How does a small protein hold on to a surface that is greasy in one place, charged in another, and elsewhere offers little but backbone? That was the problem posed by this site on a RelE/ParE family toxin, from a type II toxin-antitoxin system of Rhodovulum sulfidophilum. Our binder was a nanobody. Every structure and binding change here was predicted by computer, and none was observed in an experiment.

The target sequence: MKIVRTKRYLKDLKRIRATEAEAEAVEQMIATNPEAGDVIQGLRGVRKIRFGLRNKGKSGGGRAIYFLMVNDDVAIMITAYMKKEQSDLTTTQRKAILKMLEDLHDD

The starting nanobody: EVQLVESGGGLVQAGGSLRLSCAASGSIFSIRPAGWYRQAPGKQRVVVASIDGDGSTNYSNSVKGRFTISRDNAKNTVYLQMNSLKPEDTAVYYCWLIDDDSFAYWGQGTQVTVSS

The two are predicted to dock like this:
Amino acid sequence: MKIVRTKRYLKDLKRIRATEAEAEAVEQMIATNPEAGDVIQGLRGVRKIRFGLRNKGKSGGGRAIYFLMVNDDVAIMITAYMKKEQSDLTTTQRKAILKMLEDLHDD
Amino acid sequence: EVQLVESGGGLVQAGGSLRLSCAASGSIFSIRPAGWYRQAPGKQRVVVASIDGDGSTNYSNSVKGRFTISRDNAKNTVYLQMNSLKPEDTAVYYCWLIDDDSFAYWGQGTQVTVSS
Repeated sequence: MKIVRTKRYLKDLKRIRATEAEAEAVEQMIATNPEAGDVIQGLRGVRKIRFGLRNKGKSGGGRAIYFLMVNDDVAIMITAYMKKEQSDLTTTQRKAILKMLEDLHDD
Repeated sequence: EVQLVESGGGLVQAGGSLRLSCAASGSIFSIRPAGWYRQAPGKQRVVVASIDGDGSTNYSNSVKGRFTISRDNAKNTVYLQMNSLKPEDTAVYYCWLIDDDSFAYWGQGTQVTVSS
């Protein structure tokens, strides 16, 4: 499965200080097992996977938000955040994600 | 806190074999999907093999028939048996696993060098 990094996702990785190695590891796990992340309710199949940052474990780790375009064999990396920044996606982020998904599926 | 420790890498002649091991340490008690990827110097990271919790395996075309992934759930360990090694297999090999909480773990990597 091919991984596509969005501009938002790249900016988020810099903000949370994820290394390139950490980002590539998460992305390869998704590429190998696309359904590894939990489906986020209300976001039309968008998924969340949790991962360690700088050896922080589950309590201090990051979250990566992604969407599977199964027919195109692509995973789109939408955003990332640290658990300490936010426990869940904000209402603004949810709306932005839903709008992005409409644009992807528009005929 | 969980760490994955790879071992079994090293220098080997073309046509030789190596067995990589990836042992989970810390508080992991369950392994679902697990696998290996590799990265050669100056190249992009590539998938090698994966194994699901039910034992289903998947291999990249470049290693199919030569490499075998397996796991020992009692030891929390994943293995990669590498046979008929080629210089093109030279890379750092990283194991990964995803637990029942959808939390991803990966190792620090082990170097495999295949000389002609």

Residues are numbered sequentially along each chain, without an antibody scheme. The target presented a helix carrying A25, V26 and M29, a loop from N33 to D38, and a strand through R50 and F51, followed by a glycine-rich turn leading to K58. The nanobody laid its framework against the helix and paired its CDR3 backbone with the strand. Each round was compared with the baseline, the best design up to that point, beginning with this one.

## Round 1: D99Q/Y105R

With D99Q/Y105R, the predicted verdict for binding was impairment. The binder's D99 had formed a salt bridge with target K58, while Y105 only grazed target M29 and K58. The variant could not be placed reliably on the target. Removing a negative charge and adding a positive one near a lysine may have hurt, but the two effects could not be separated.

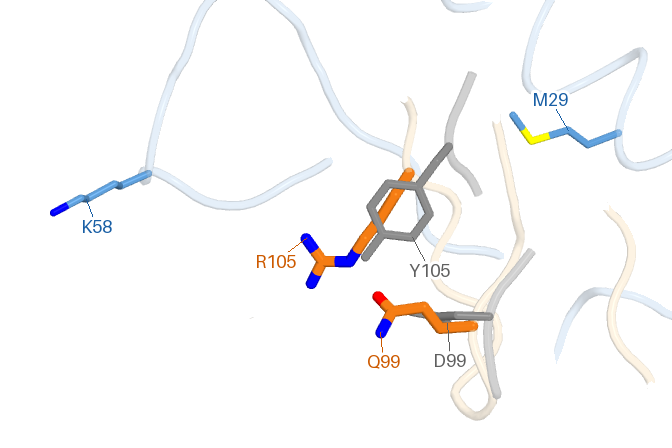
D99Q/Y105R near target M29 and K58, with old side chains in gray, new ones in orange and target residues in blue. The close-ups each come from a single predicted structure, whose polar contacts are dashed; the text counts only contacts that most of the models share.

## Round 2: S50T/F103Y

Next came S50T/F103Y, modelled as a looser binder than the baseline. In CDR2, the binder's S50 had rested against target T32. In CDR3, F103 had lain among target R50, F51, G52, G57 and K58. These were modest changes, an added methyl and an added hydroxyl, yet no trustworthy complex emerged to show which mattered.

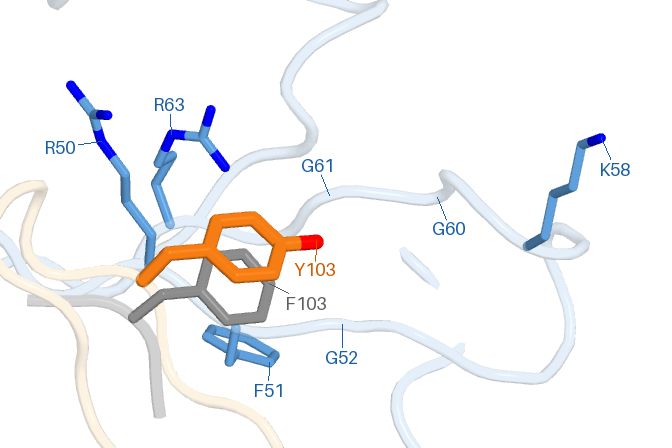
F103Y beside target R50, F51, G52 and K58.

## Round 3: Y105T

When Y105T was tested, it came out behind the baseline in the prediction. The binder's tyrosine had only brushed target M29 and K58, but with threonine the binding position became uncertain. Such faint contacts did not explain the loss.

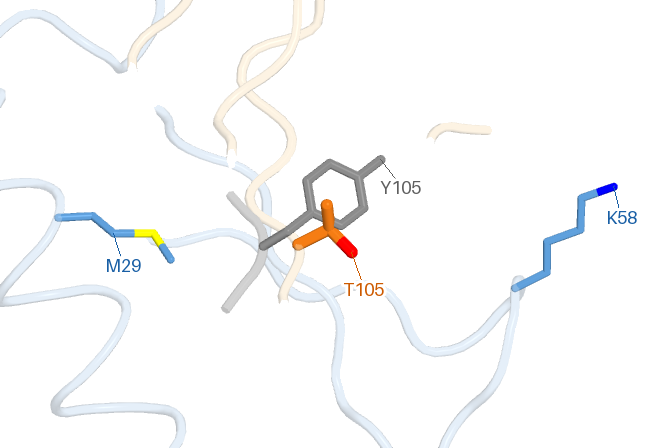
Y105T near target M29 and K58.

## Round 4: S50N/A104W

S50N/A104W in the binder likely made a poorer partner than the baseline. Besides replacing the serine against target T32, it enlarged A104, which had touched target M29 and exchanged backbone hydrogen bonds with target R50. No dependable arrangement was found. Tryptophan may have been too bulky there, although the asparagine could also have contributed.

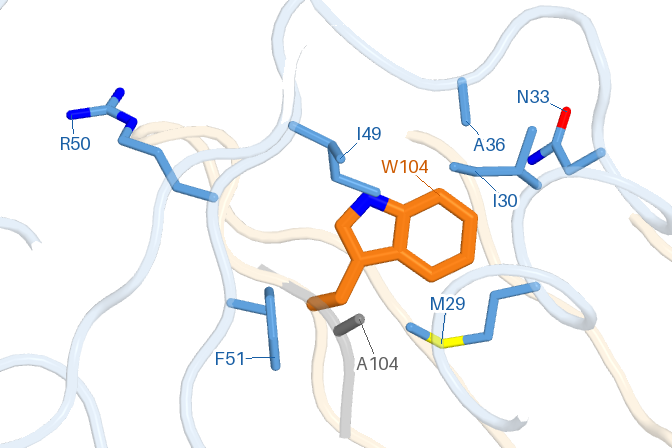
A104W among target M29, I49, R50 and F51.

## Round 5: W96H/S102D/F103E

As a result of W96H/S102D/F103E, predicted affinity decreased. The binder's W96 had covered target M29 and T32, S102 had hydrogen-bonded to target D38, and F103 had filled the space by the turn. The new contacts could not be established. Plausibly, aspartate repelled D38 and the two polar replacements gave up useful hydrophobic surface.

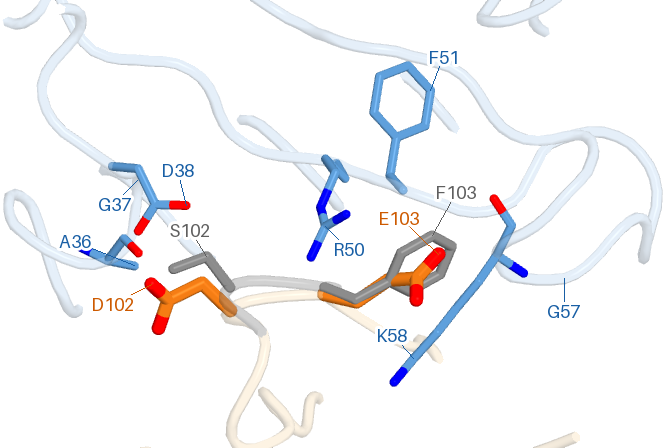
S102D/F103E, laid onto the earlier design's pose, near target D38, R50, F51 and K58.

## Round 6: S50T/F103L/A104V

For S50T/F103L/A104V, the computed effect on binding was unfavorable, and the complex was again poorly defined. Leucine removed the flat ring from beside target R50 and F51, while threonine and valine added branching next to target T32 and M29, respectively. Any of these could have disturbed the fit.

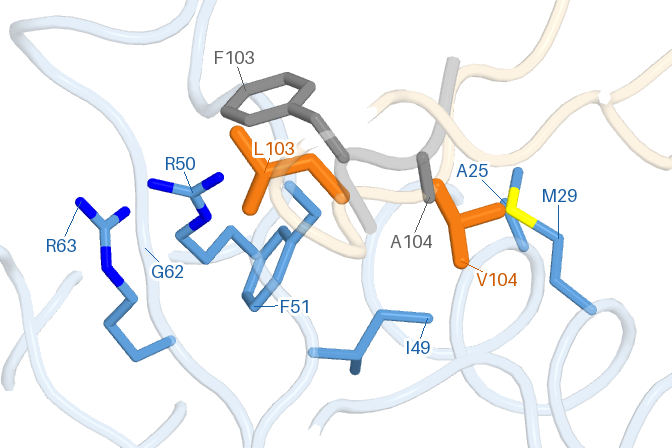
F103L/A104V, laid onto the earlier design's pose, near target M29, I49, R50 and F51.

## Round 7: P33Y/F103Y

With P33Y/F103Y, the predicted verdict was improvement. In CDR1, the binder's proline had touched target N33, and tyrosine now reached target A36 as well. Y103 kept most of the phenylalanine's packing and added hydrogen bonds to the backbone of target F51, G52 and G57, as a hydroxyl can in an exposed turn. Binder Y37 lost contact with target A25. Neither change could take sole credit, and both entered the baseline.

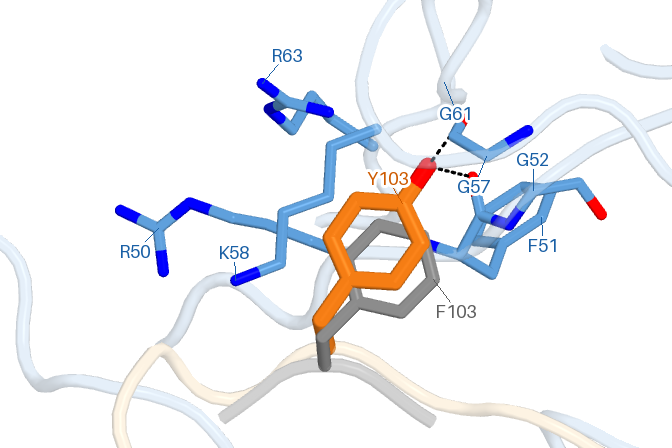
F103Y beside target R50, F51, G52, G57 and K58.

## Round 8: Y103I

The change evaluated here was Y103I, and it gave a far looser binder than the baseline in the model. The binder's tyrosine had both packed and hydrogen-bonded at the target's turn, whereas the isoleucine variant had no reliable placement. Because this change came alone, it suggested that hydrophobicity was not enough at position 103, and that a flat ring mattered.

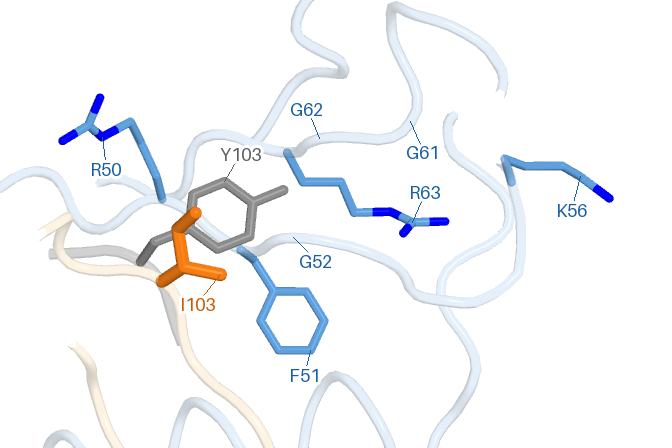
Y103I beside target R50, F51 and G52.

## Round 9: I98V/Y103F

On testing, I98V/Y103F was predicted to fall behind the baseline. Valine shortened the binder side chain that now lay on target M29, and phenylalanine removed the hydroxyl facing the target's turn. Either might have cost something, and the structure was too uncertain to tell.

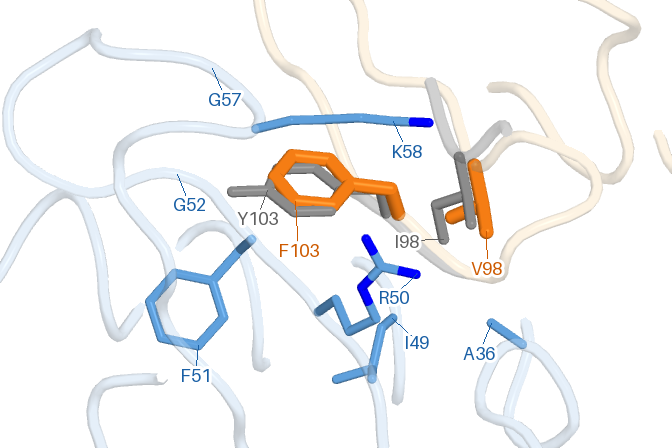
I98V/Y103F near target A36, R50, F51 and K58.

## Round 10: N58K/S102A/Y103F

N58K/S102A/Y103F likely made a better binder than the baseline. The binder's N58 had made no lasting contact, but the longer lysine hydrogen-bonded to the backbone of target T32. A102 gave up the serine's hydrogen bonds to target A36 and D38, settled against G37, and kept its backbone pairing with R50. F103 traded the tyrosine's hydrogen bonds for the original packing, and binder W96 left target T32.

All three changes were carried forward. The hydroxyl at 103 was evidently dispensable in this setting, which cast some suspicion on I98V in the previous round.

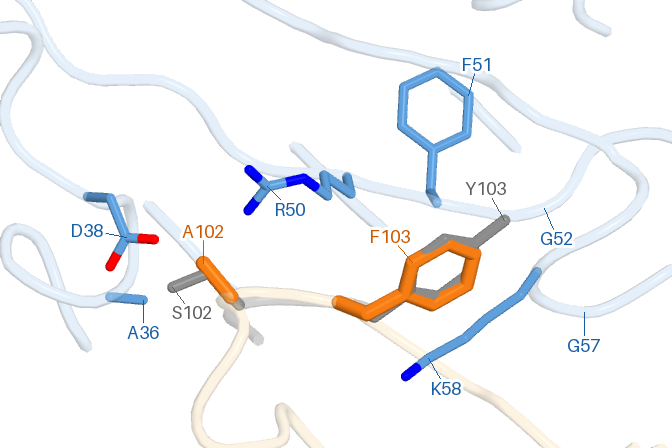
S102A/Y103F near target A36, D38, R50, F51 and K58.

## Round 11: A34M

As a result of A34M, predicted affinity increased, and the methionine joined the baseline. Neither residue at this CDR1 position made steady contact with the target, so the interface offered no explanation. Better packing within the nanobody was one possibility.

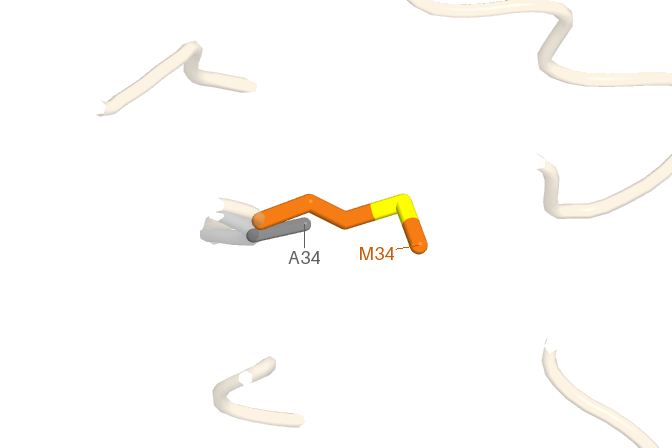
A34M, with no target residue close enough to be drawn.

## Round 12: A104F

For A104F, the modelled effect was unfavorable. The binder's phenylalanine kept the backbone pairing with target R50 and reached beyond M29 to target A25, V26 and I49. However, binder W106 lost target V26 and M29, and binder R45 lost target A21. The ring seemed to compete for a surface that was already well covered, consistent with the earlier losses involving tryptophan and valine here.

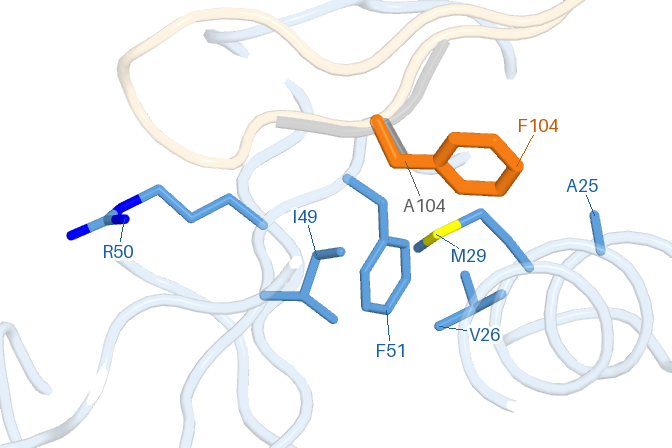
A104F among target A25, V26, M29 and I49.

## Round 13: Y33T/D101Y/F103Q

With Y33T/D101Y/F103Q, the computed verdict was impairment. The binder's T33 hardly reached target N33 and A36, Y101 lacked the aspartate's salt bridge to target K58, and Q103 retained only target R50. Binder D99 also lost its bridge, while S50 and A102 lost their contacts with the target's N33 to D38 loop. New contacts from binder R32, V47 and D52 apparently did not compensate.

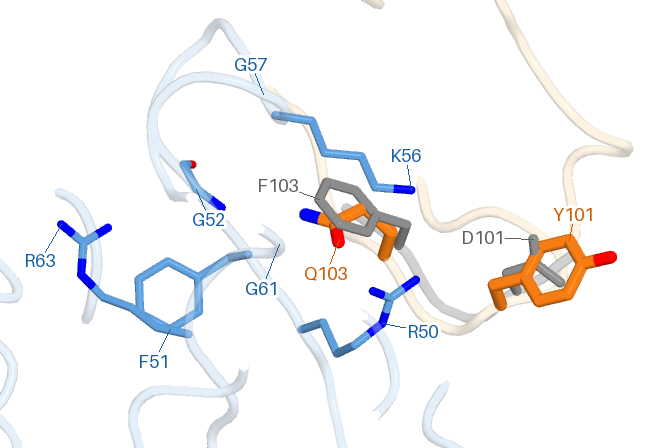
D101Y/F103Q near target R50, F51, G52 and G57.

## Round 14: K58M/D101R/F103I

Then came K58M/D101R/F103I, predicted to bind far more loosely than the baseline. The binder's M58 still touched target T32 but lost the hydrogen bond. R101 only skimmed target D38 and R50, and I103 packed against R50 alone. The target's K58 lost both acidic partners and binder Y105, while binder R32 lost its bond to target A36. Charge reversal and removal of the ring were both plausible causes.

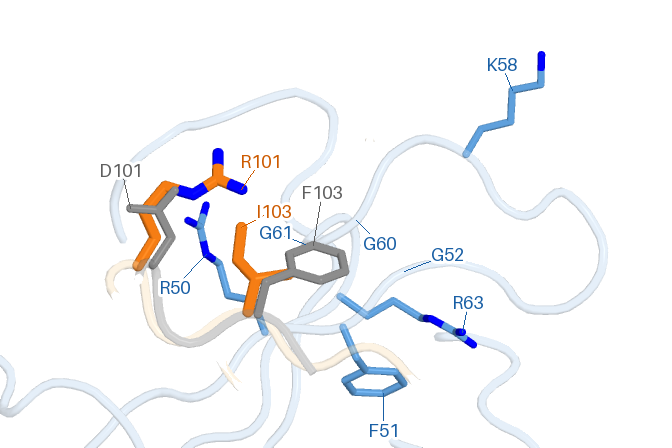
D101R/F103I near target R50, F51, G52 and K58.

## Round 15: I98F

When I98F was tested, the prediction put it far behind the baseline. The binder's isoleucine had fitted against target M29 and A36, and phenylalanine left no credible complex. Together with the valine result, this suggested a space with little tolerance for a different size or shape.

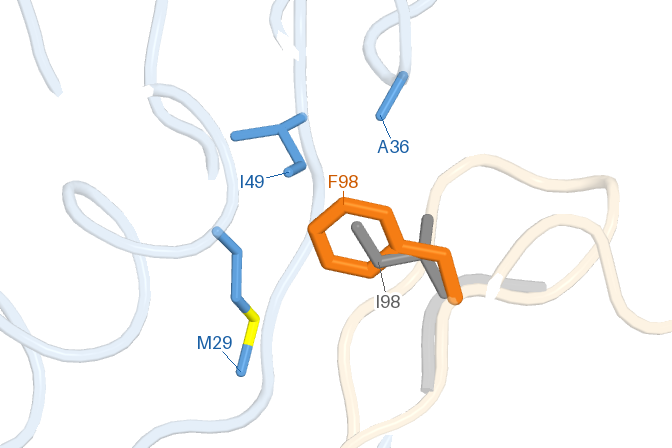
I98F near target M29, A36 and I49.

## Round 16: R32Y

R32Y likely made a far poorer binder than the baseline. In CDR1, the binder's arginine had formed a salt bridge with target D38 and a hydrogen bond to the backbone of target A36. Tyrosine held no steady contact. Binder D101 now sat close to the like-charged D38 and lost its bridge to target K58, and binder S50 lost its bond to target N33. The arginine may therefore have also buffered the neighboring acids.

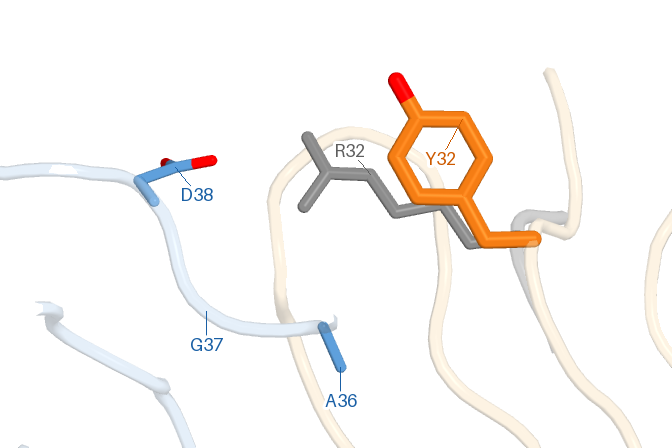
R32Y near target A36, G37 and D38.

## What this target wanted

The best design was the baseline from round 11, carrying P33Y/A34M/N58K/S102A, with position 103 back at phenylalanine. It was predicted to bind far better than the start, through a confidently modelled interface.

Its sequence: EVQLVESGGGLVQAGGSLRLSCAASGSIFSIRYMGWYRQAPGKQRVVVASIDGDGSTKYSNSVKGRFTISRDNAKNTVYLQMNSLKPEDTAVYYCWLIDDDAFAYWGQGTQVTVSS

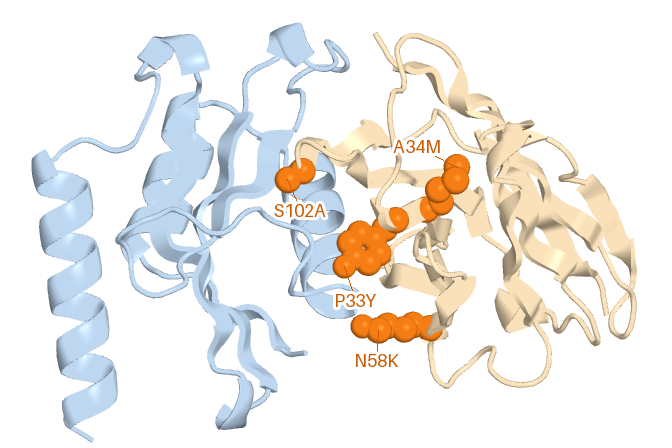
The final complex, with the target in pale blue, the binder in pale orange and side chains that differ from the start as orange spheres.

The predictions favored a CDR3 whose backbone met target R50 through positions 101, 102 and 104, with an aromatic ring at 103, either phenylalanine or tyrosine, beside the turn. Around target M29 they favored isoleucine at 98 and a small alanine at 104, leaving room for the binder's W96 and W106. They also preferred tyrosine to threonine at 105.

They favored complementary charges on either side: binder R32 against target D38, and binder D99 and D101 against target K58, although those acids were never changed alone. The binder's Y33, K58 and A102 arrived in successful combinations, while M34 helped by itself without steady target contact.

The changes to avoid, by these predictions, were losing the ring at 103, adding bulk at 98 or 104, and stripping away the paired charges. A larger side chain with more contacts of its own could still make a poorer predicted binder when its neighbors lost theirs.